A lysine on a loop marked one edge of the binding site, beside a largely helical surface of aliphatic side chains dotted with charged ones. The target was an integration host factor-like helix-two turn-helix domain-containing protein from Actinomycetota, possibly just one domain of it, and the binder was a nanobody.

Target sequence: MATSPAGINTREVAISAVLELRVAMNKVLEQIASGDRSLSTVMQTSDELPLTQLYVVKALESFSHIGKIRARQVLDELKISHKQKVGALTQKQRQLIIEALK

Starting nanobody: QVQLQESGGGLVQAGGSLRLSCTTSGFTFGILAVSWFRQAPGEEREFVGAILAFVPITYYADSVKGRFTISRDNAKNTFYLQMNSLKTEDTAVYYCAAAVLDPDSDDLDDYDEYWGQGTQVTVSS

Modelled complex:
Amino acid sequence: MATSPAGINTREVAISAVLELRVAMNKVLEQIASGDRSLSTVMQTSDELPLTQLYVVKALESFSHIGKIRARQVLDELKISHKQKVGALTQKQRQLIIEALK
Amino acid sequence: QVQLQESGGGLVQAGGSLRLSCTTSGFTFGILAVSWFRQAPGEEREFVGAILAFVPITYYADSVKGRFTISRDNAKNTFYLQMNSLKTEDTAVYYCAAAVLDPDSDDLDDYDEYWGQGTQVTVSS
């Protein structure tokens, strides 16, 4: 592991980045739960790191009109892993999710 | 699975400026931070600075603070190191490195590091 003369190293930077990202990810989940983000917007956004790093199941289950059971059923039917990151979804998978859960 | 490529190195006179680029590819949405390091011949690799990938939080070594600025362009998957007021002591091979860690991991020490090949910066008097 590389270290710096100023005492800052790769580990400290990585940890700081993860902690900041976790805070931002929780805020996105809150926005989903409150209705501030629609399913189509969530599925069509590709460049927002806190959104793209969410497990797809966590993002879907956070919509109040979907919930945990429906989210898992749809992902199973579409053969999409529950722990697939939102950012790793293909355009086809995104379209199928939107249509199934409108 | 992250690939990094530095560019923009070269020869510059003391007092001059140079901008280095670190272009990322592969699994880039997993990158949490990009750091810059440098290494002069016979010396240990030394931290220059870092930027978090999604917030504008930066860190700098004391030796470059006020002279170097790190920024990013997410649309181009590129991180920049702007070097101003260059000194001969800044002569080194400059490397960018990316930190990747699953934010859902229980072990924050289990991050991956990916390194570029380096680009030479030579500051002449």

All structures and effects on binding described here were inferred by computation, not observed in experiments. Residues were numbered sequentially along each chain, without an antibody numbering scheme.

That target lysine, Lys85, initially formed salt bridges with Asp102 and Asp104 in the nanobody's CDR3. CDR2 lay against target Ala17, Glu20 and Leu21, while framework residues met the target's N-terminal stretch. Each design was made from the best so far, the incumbent, and compared with it.

## Design 1: Ile31Val

Ile31Val in CDR1 left predicted binding about the same. The isoleucine had only grazed target Leu49, and the shorter valine made no lasting contact, so there was probably little to lose. The starting nanobody remained the incumbent.

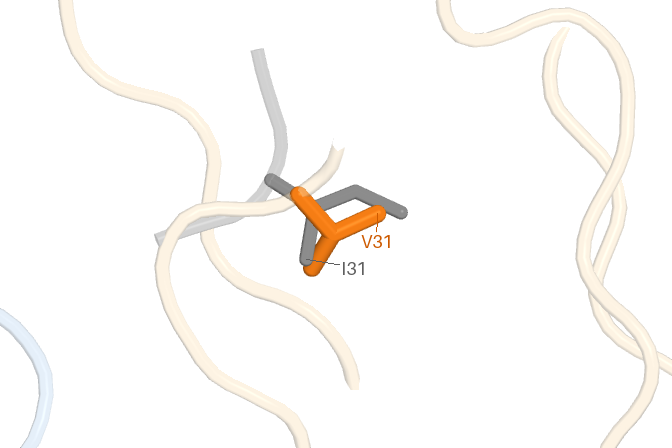
Ile31Val, with the old side chain gray and the new one orange; target residues, blue in these close-ups, were too distant to draw here. Dashes in these pictures mark polar contacts in a single prediction; the discussion ignores those that don't recur across predictions.

## Design 2: Asp104Lys

With Asp104Lys in CDR3, the nanobody was predicted to bind better, and it became the incumbent. The aspartate had rested against target Tyr55 and paired with Lys85, whereas the lysine had no steady partner. The pose shifted, moving binder Leu101 from target Val18 to Gln53 and bringing binder Phe37 onto target Thr10. Giving up a salt bridge usually sounds costly, so the benefit may have come from the new pose or from reduced charge repulsion within a very acidic CDR3.

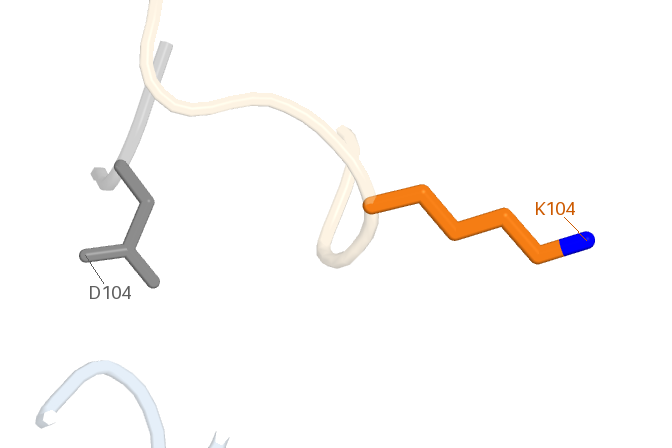
Asp104Lys, with the old binder laid onto the new pose and no target residue near enough to draw.

## Design 3: Val34Ile

The predicted effect of Val34Ile in CDR1 was neutral, and it was not kept. Neither side chain held a contact with the target, which likely explained why an extra carbon mattered so little. Binder Tyr59 picked up packing against target Ser16 without evident benefit.

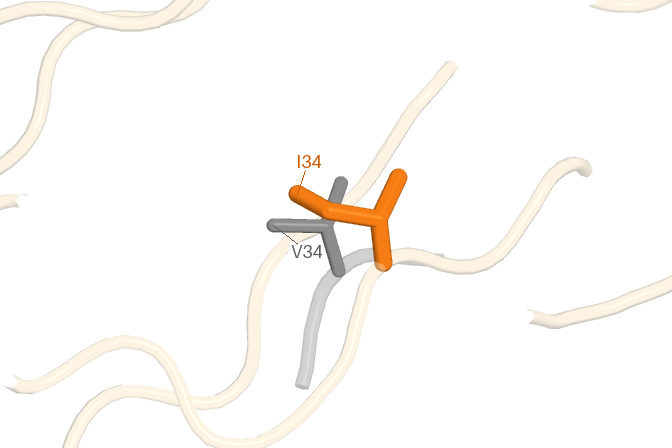
Val34Ile, with no target residue within drawing distance.

## Design 4: Phe29Ser

Phe29Ser in CDR1 gave a better predicted binder and was carried forward. The phenylalanine had merely brushed target Ser46 and Leu49, and the serine only skimmed Leu49. The gains appeared elsewhere, with binder Phe54 reaching target Pro50 and binder Trp115 reaching target Thr10. Removing a large, poorly engaged ring may have let the rest of the interface settle.

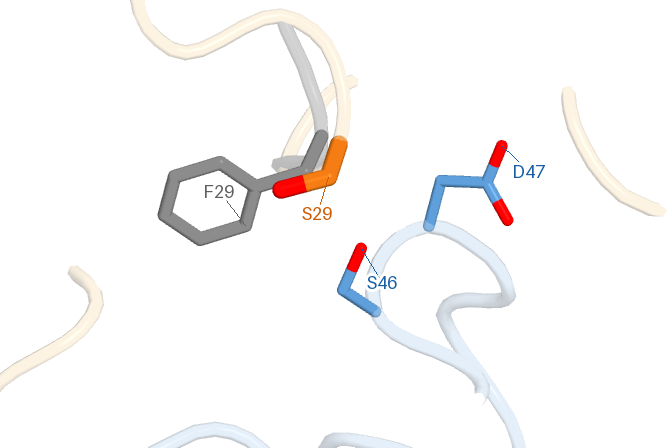
Phe29Ser beside target Ser46 and Asp47.

## Design 5: Val55His/Tyr111Met

Predicted binding was weaker with Val55His/Tyr111Met, so both were dropped. In CDR2, histidine stayed marginal to target Glu20, much as valine had been. In CDR3, methionine kept the tyrosine's packing against target Ala14. However, binder Phe37 lost target Asn9 and Thr10, and binder Leu108 lost target Gln53. Those losses may have mattered, but neither replacement could be blamed individually.

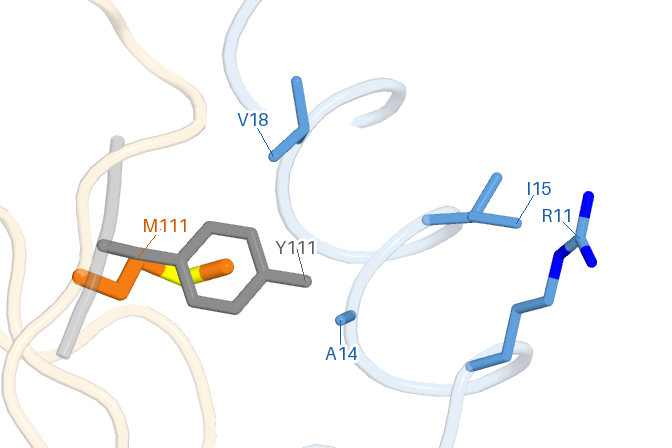
Tyr111Met with target Arg11, Ala14, Ile15 and Val18.

## Design 6: Leu32Lys

Leu32Lys in CDR1 was predicted to bind about as well as the incumbent, which stayed. Leucine had sat loosely near target Ala17, Val18, Leu21 and Leu49, while lysine packed against Ala17, as its aliphatic stem allows. In the shifted pose, binder Ser105 and Asp106 gained hydrogen bonds to target Lys85 and Tyr55, respectively, but binder Glu113 lost its bond to target Thr10. The gains and losses apparently cancelled.

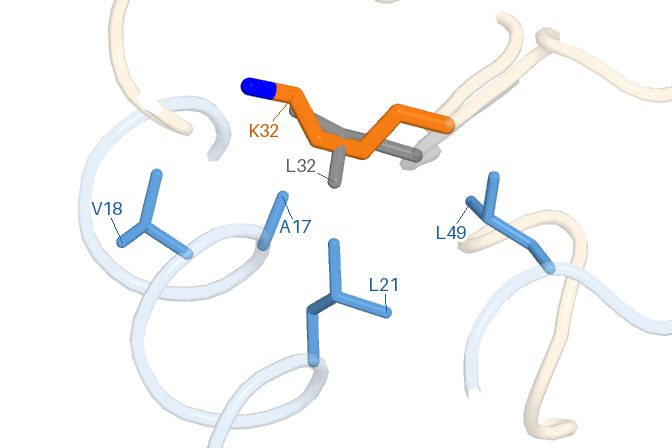
Leu32Lys among target Ala17, Val18, Leu21 and Leu49.

## Design 7: Glu113Leu

Glu113Leu in CDR3 had a negative predicted effect and was set aside. Glutamate had both packed against target Thr10 and hydrogen-bonded to it. Leucine preserved the packing but offered no polar group to the threonine. That missing bond was a plausible cause, along with binder Trp115 leaving Thr10 and binder Phe37 leaving target Asn9.

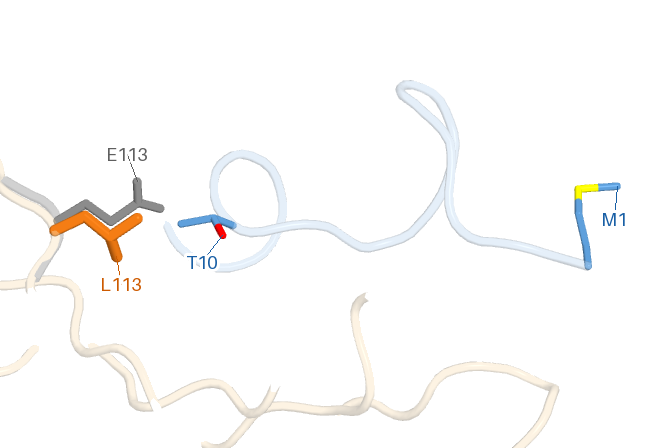
Glu113Leu near target Met1 and Thr10.

## Design 8: Leu32Trp

The Leu32Trp variant was expected to be a weaker binder and was not retained. Unlike the loosely placed leucine, tryptophan packed against target Ala14, Ala17 and Val18. Yet the pose moved, separating binder Leu108 from target Gln53 and breaking the hydrogen bond from binder Glu113 to target Thr10. Since flexible lysine had been tolerated here, the rigid bulk of the indole may have bought local contact at the expense of overall fit.

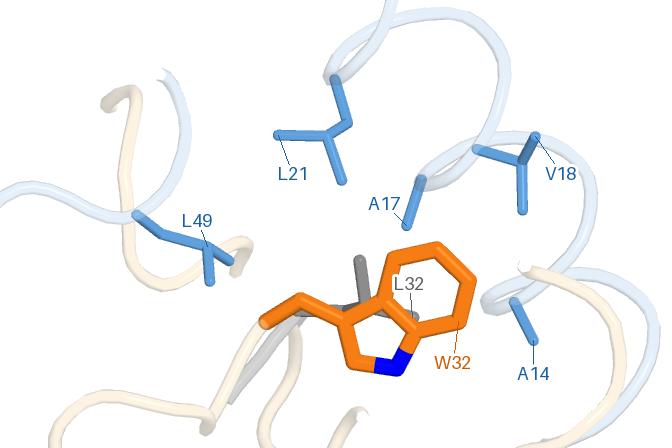
Leu32Trp with target Ala14, Ala17, Val18, Leu21 and Leu49.

## Design 9: Leu108Trp

Leu108Trp in CDR3 produced a poorer predicted binder, so leucine stayed. It had nestled against target Leu21, Arg22 and Gln53. Tryptophan kept Arg22 and reached Met25 but gave up Leu21 and Gln53, suggesting that the broad ring could not sit where the smaller side chain had.

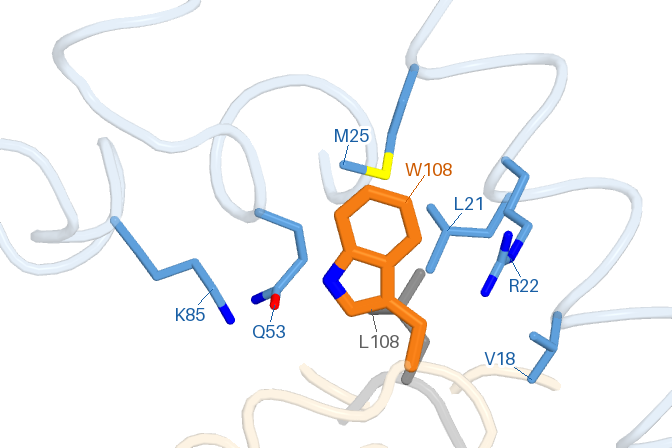
Leu108Trp facing target Val18, Leu21, Arg22, Met25, Gln53 and Lys85.

## Design 10: Gly30Ile

With Gly30Ile in CDR1, the nanobody was predicted to bind worse, and the incumbent held. Neither residue engaged the target steadily, but binder Leu101 lost target Leu49 and binder Leu108 lost target Gln53. Glycine permits backbone shapes that a branched residue resists, so the cost may have been passed indirectly from CDR1 to CDR3.

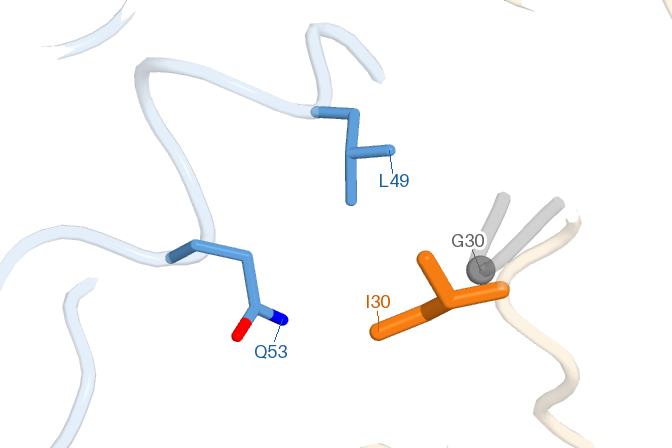
Gly30Ile with target Leu49 and Gln53.

## Design 11: Asp106Thr

The predicted effect of Asp106Thr in CDR3 was negative, and aspartate was kept. Both side chains made only glancing contact with target Tyr55 and Lys85, so the contacts did not explain the result. A lost longer-range attraction to that lysine was one possibility.

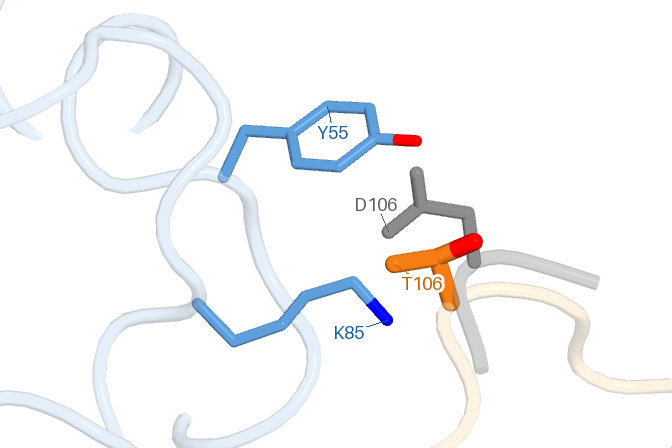
Asp106Thr next to target Tyr55 and Lys85.

## Design 12: Leu108Gln

Leu108Gln made no appreciable difference to predicted binding and was not adopted. In place of leucine's packing against target Leu21, Arg22 and Gln53, glutamine hydrogen-bonded to Arg22 and Gln53 and lay against Met25 and Tyr55. Neighboring binder residues added backbone hydrogen bonds to target Tyr55 and Lys85. Polar groups must shed water to form such bonds, which may be why the richer network only matched leucine.

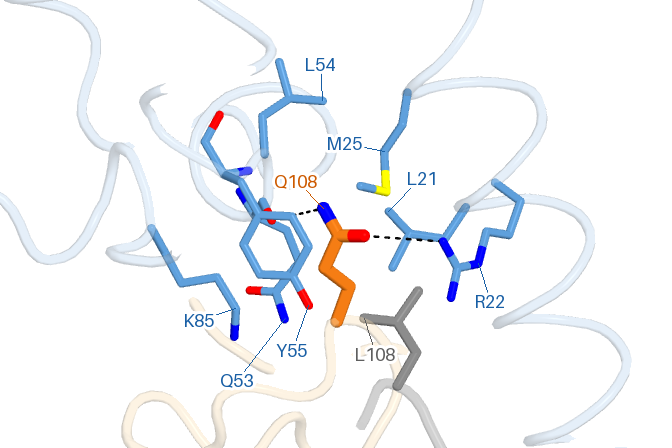
Leu108Gln amid target residues including Leu21, Arg22, Met25, Gln53 and Tyr55.

## Design 13: Ile57Phe

Ile57Phe in CDR2 weakened predicted binding and was discarded. Isoleucine had leaned on target Glu20, whose methylene groups can support nonpolar packing despite the charged tip. Phenylalanine made no stable contact, probably because its flat ring suited that spot less well than a compact branched chain.

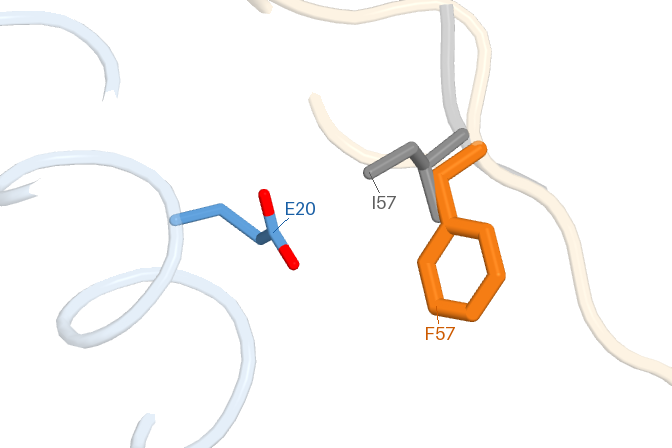
Ile57Phe beside target Glu20.

## Design 14: Phe54Lys/Ile57Tyr

Phe54Lys/Ile57Tyr in CDR2 was predicted to bind far worse, and neither replacement was kept. Binder Phe54 had covered target Ala17, Glu20, Leu21, Ala24, Leu49 and Pro50, a mostly hydrophobic patch well suited to an aromatic ring. Lysine retained only Leu49 and formed no salt bridge with Glu20. Tyrosine at binder position 57 lost Glu20, as phenylalanine had. Uncovering the patch probably contributed heavily, although Phe54Lys was never tried alone.

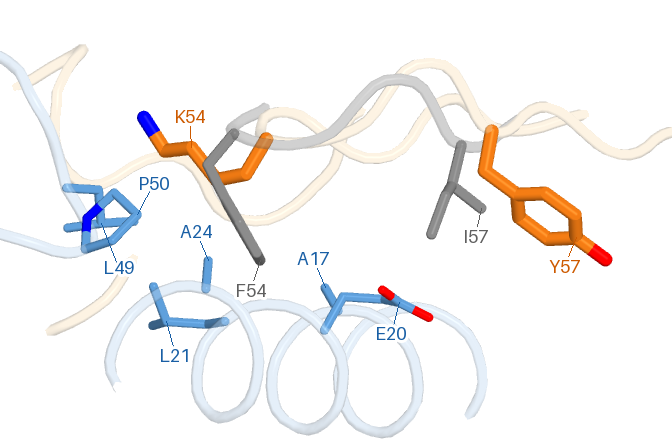
Phe54Lys/Ile57Tyr with target Ala17, Glu20, Leu21, Ala24, Leu49 and Pro50.

## Design 15: Ala33Leu/Ala53Gly

Predicted binding was stronger with Ala33Leu/Ala53Gly, which became the incumbent. In CDR1, alanine had scarcely reached target Val13 and Ala17, whereas leucine packed against Val13. Position 53 in CDR2 had no steady contact before or after. The pose shifted, bringing binder Leu32 onto target Leu21 and binder Tyr59 onto target Val13 and Ser16, while binder Ala50 left Val13 and binder Glu113 lost its hydrogen bond to target Thr10. Better coverage of the helix was a plausible reason, but the credit belonged to the pair.

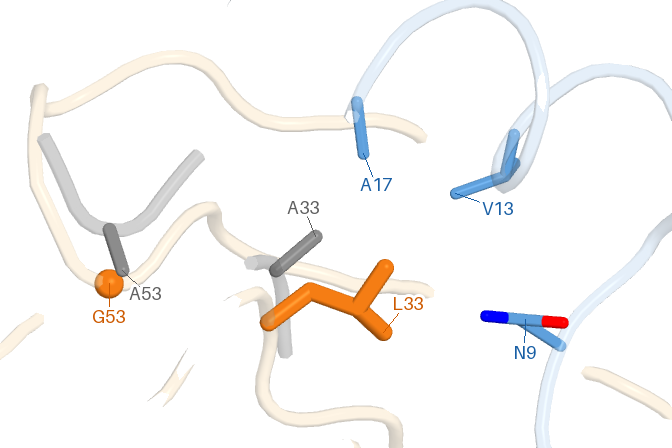
Ala33Leu/Ala53Gly with target Asn9, Val13 and Ala17.

## Design 16: Ser29Pro/Leu33Ala

Ser29Pro/Leu33Ala was expected to be a weaker binder, leaving the incumbent in place. By now, binder Ser29 hydrogen-bonded to the backbone of target Ser46 and packed against Asp47. Proline, which has no hydrogen-bond donor, kept neither contact. Alanine at binder position 33 again fell short of packing against target Val13, and binder Leu32 lost target Leu21 as the pose moved. Either replacement, or both, could have been responsible.

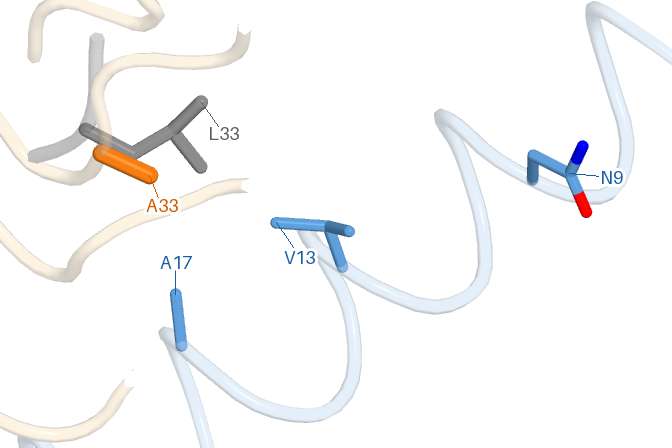
Leu33Ala near target Asn9, Val13 and Ala17.

## Design 17: Lys104Asp

The reversion Lys104Asp gave a far poorer predicted binder, so lysine stayed. The lysine still had no steady target partner, and the restored aspartate only grazed target Tyr55 and Lys85 without recovering its salt bridge. The pose shifted, and binder Leu108 lost target Leu21. Together with design 2, this suggested that position 104 acted through loop placement or overall charge rather than direct contact.

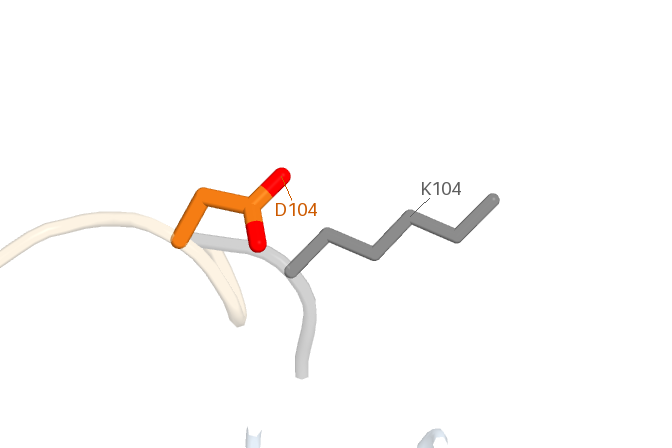
Lys104Asp, with the old binder superimposed on the new pose and no target residue close enough to show.

## Design 18: Leu52Ile

Predicted binding was essentially unchanged by Leu52Ile in CDR2, and leucine was retained. Both isomers packed against target Ala17 and Glu20, so this spot seemed to accept either branching pattern. Binder Leu108 lost target Val18 at no apparent cost.

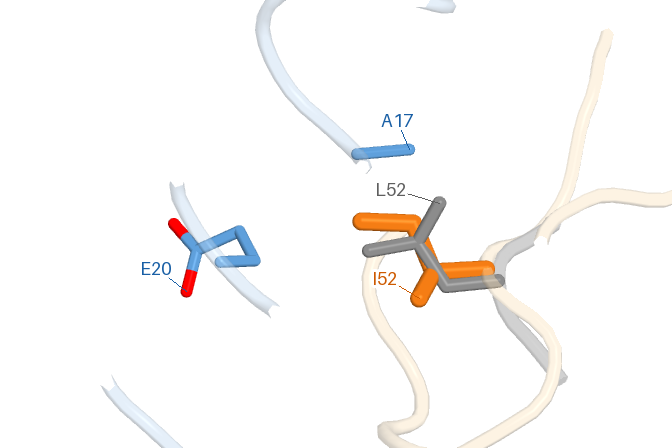
Leu52Ile against target Ala17 and Glu20.

## The overall best and what the predictions favored

Design 15 was the best overall, carrying Phe29Ser/Ala33Leu/Ala53Gly/Asp104Lys. It was predicted to bind far better than the starting nanobody, with moderate confidence in the modelled interface.

Final nanobody: QVQLQESGGGLVQAGGSLRLSCTTSGFTSGILLVSWFRQAPGEEREFVGAILGFVPITYYADSVKGRFTISRDNAKNTFYLQMNSLKTEDTAVYYCAAAVLDPKSDDLDDYDEYWGQGTQVTVSS

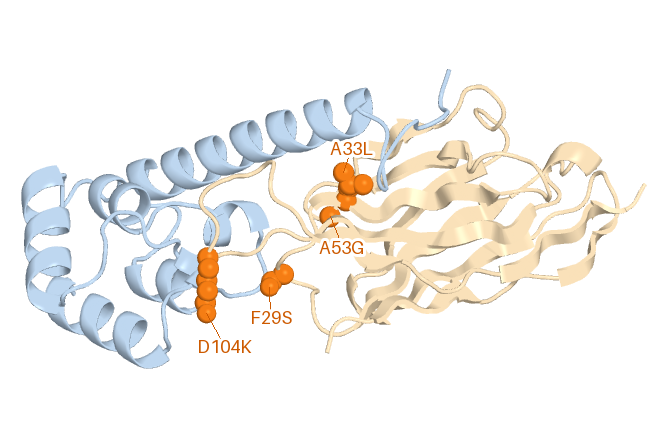
The whole final complex, with the target pale blue, the binder pale orange and the side chains that differ from the start as orange spheres.

The predictions favored close-fitting hydrophobic coverage of the target helix from Val13 to Ala24. Binder Phe54 spanned target Leu21, Ala24, Leu49 and Pro50, supported around target Glu20 by Ile57 and by leucine or isoleucine at binder position 52. Binder Leu33, introduced together with Gly53, joined Phe47 and Tyr59 over target Val13. Binder Leu32 and Leu108 both met target Leu21, while binder Leu101 covered target Leu49 and Gln53.

At the edges, the predictions favored a small polar serine at binder position 29, glycine at 30, lysine over aspartate at 104, aspartate over threonine at 106 and glutamate over leucine at 113. Flexible polar residues were tolerated at 32 (lysine) and 108 (glutamine) but brought no gain.

They argued against tryptophan at 32 or 108, an aromatic ring at 57 and, probably, lysine in place of Phe54. Extra bulk, hydrogen bonds or a salt bridge did not by themselves strengthen predicted binding, which seemed to depend more on how the whole nanobody sat on the helix.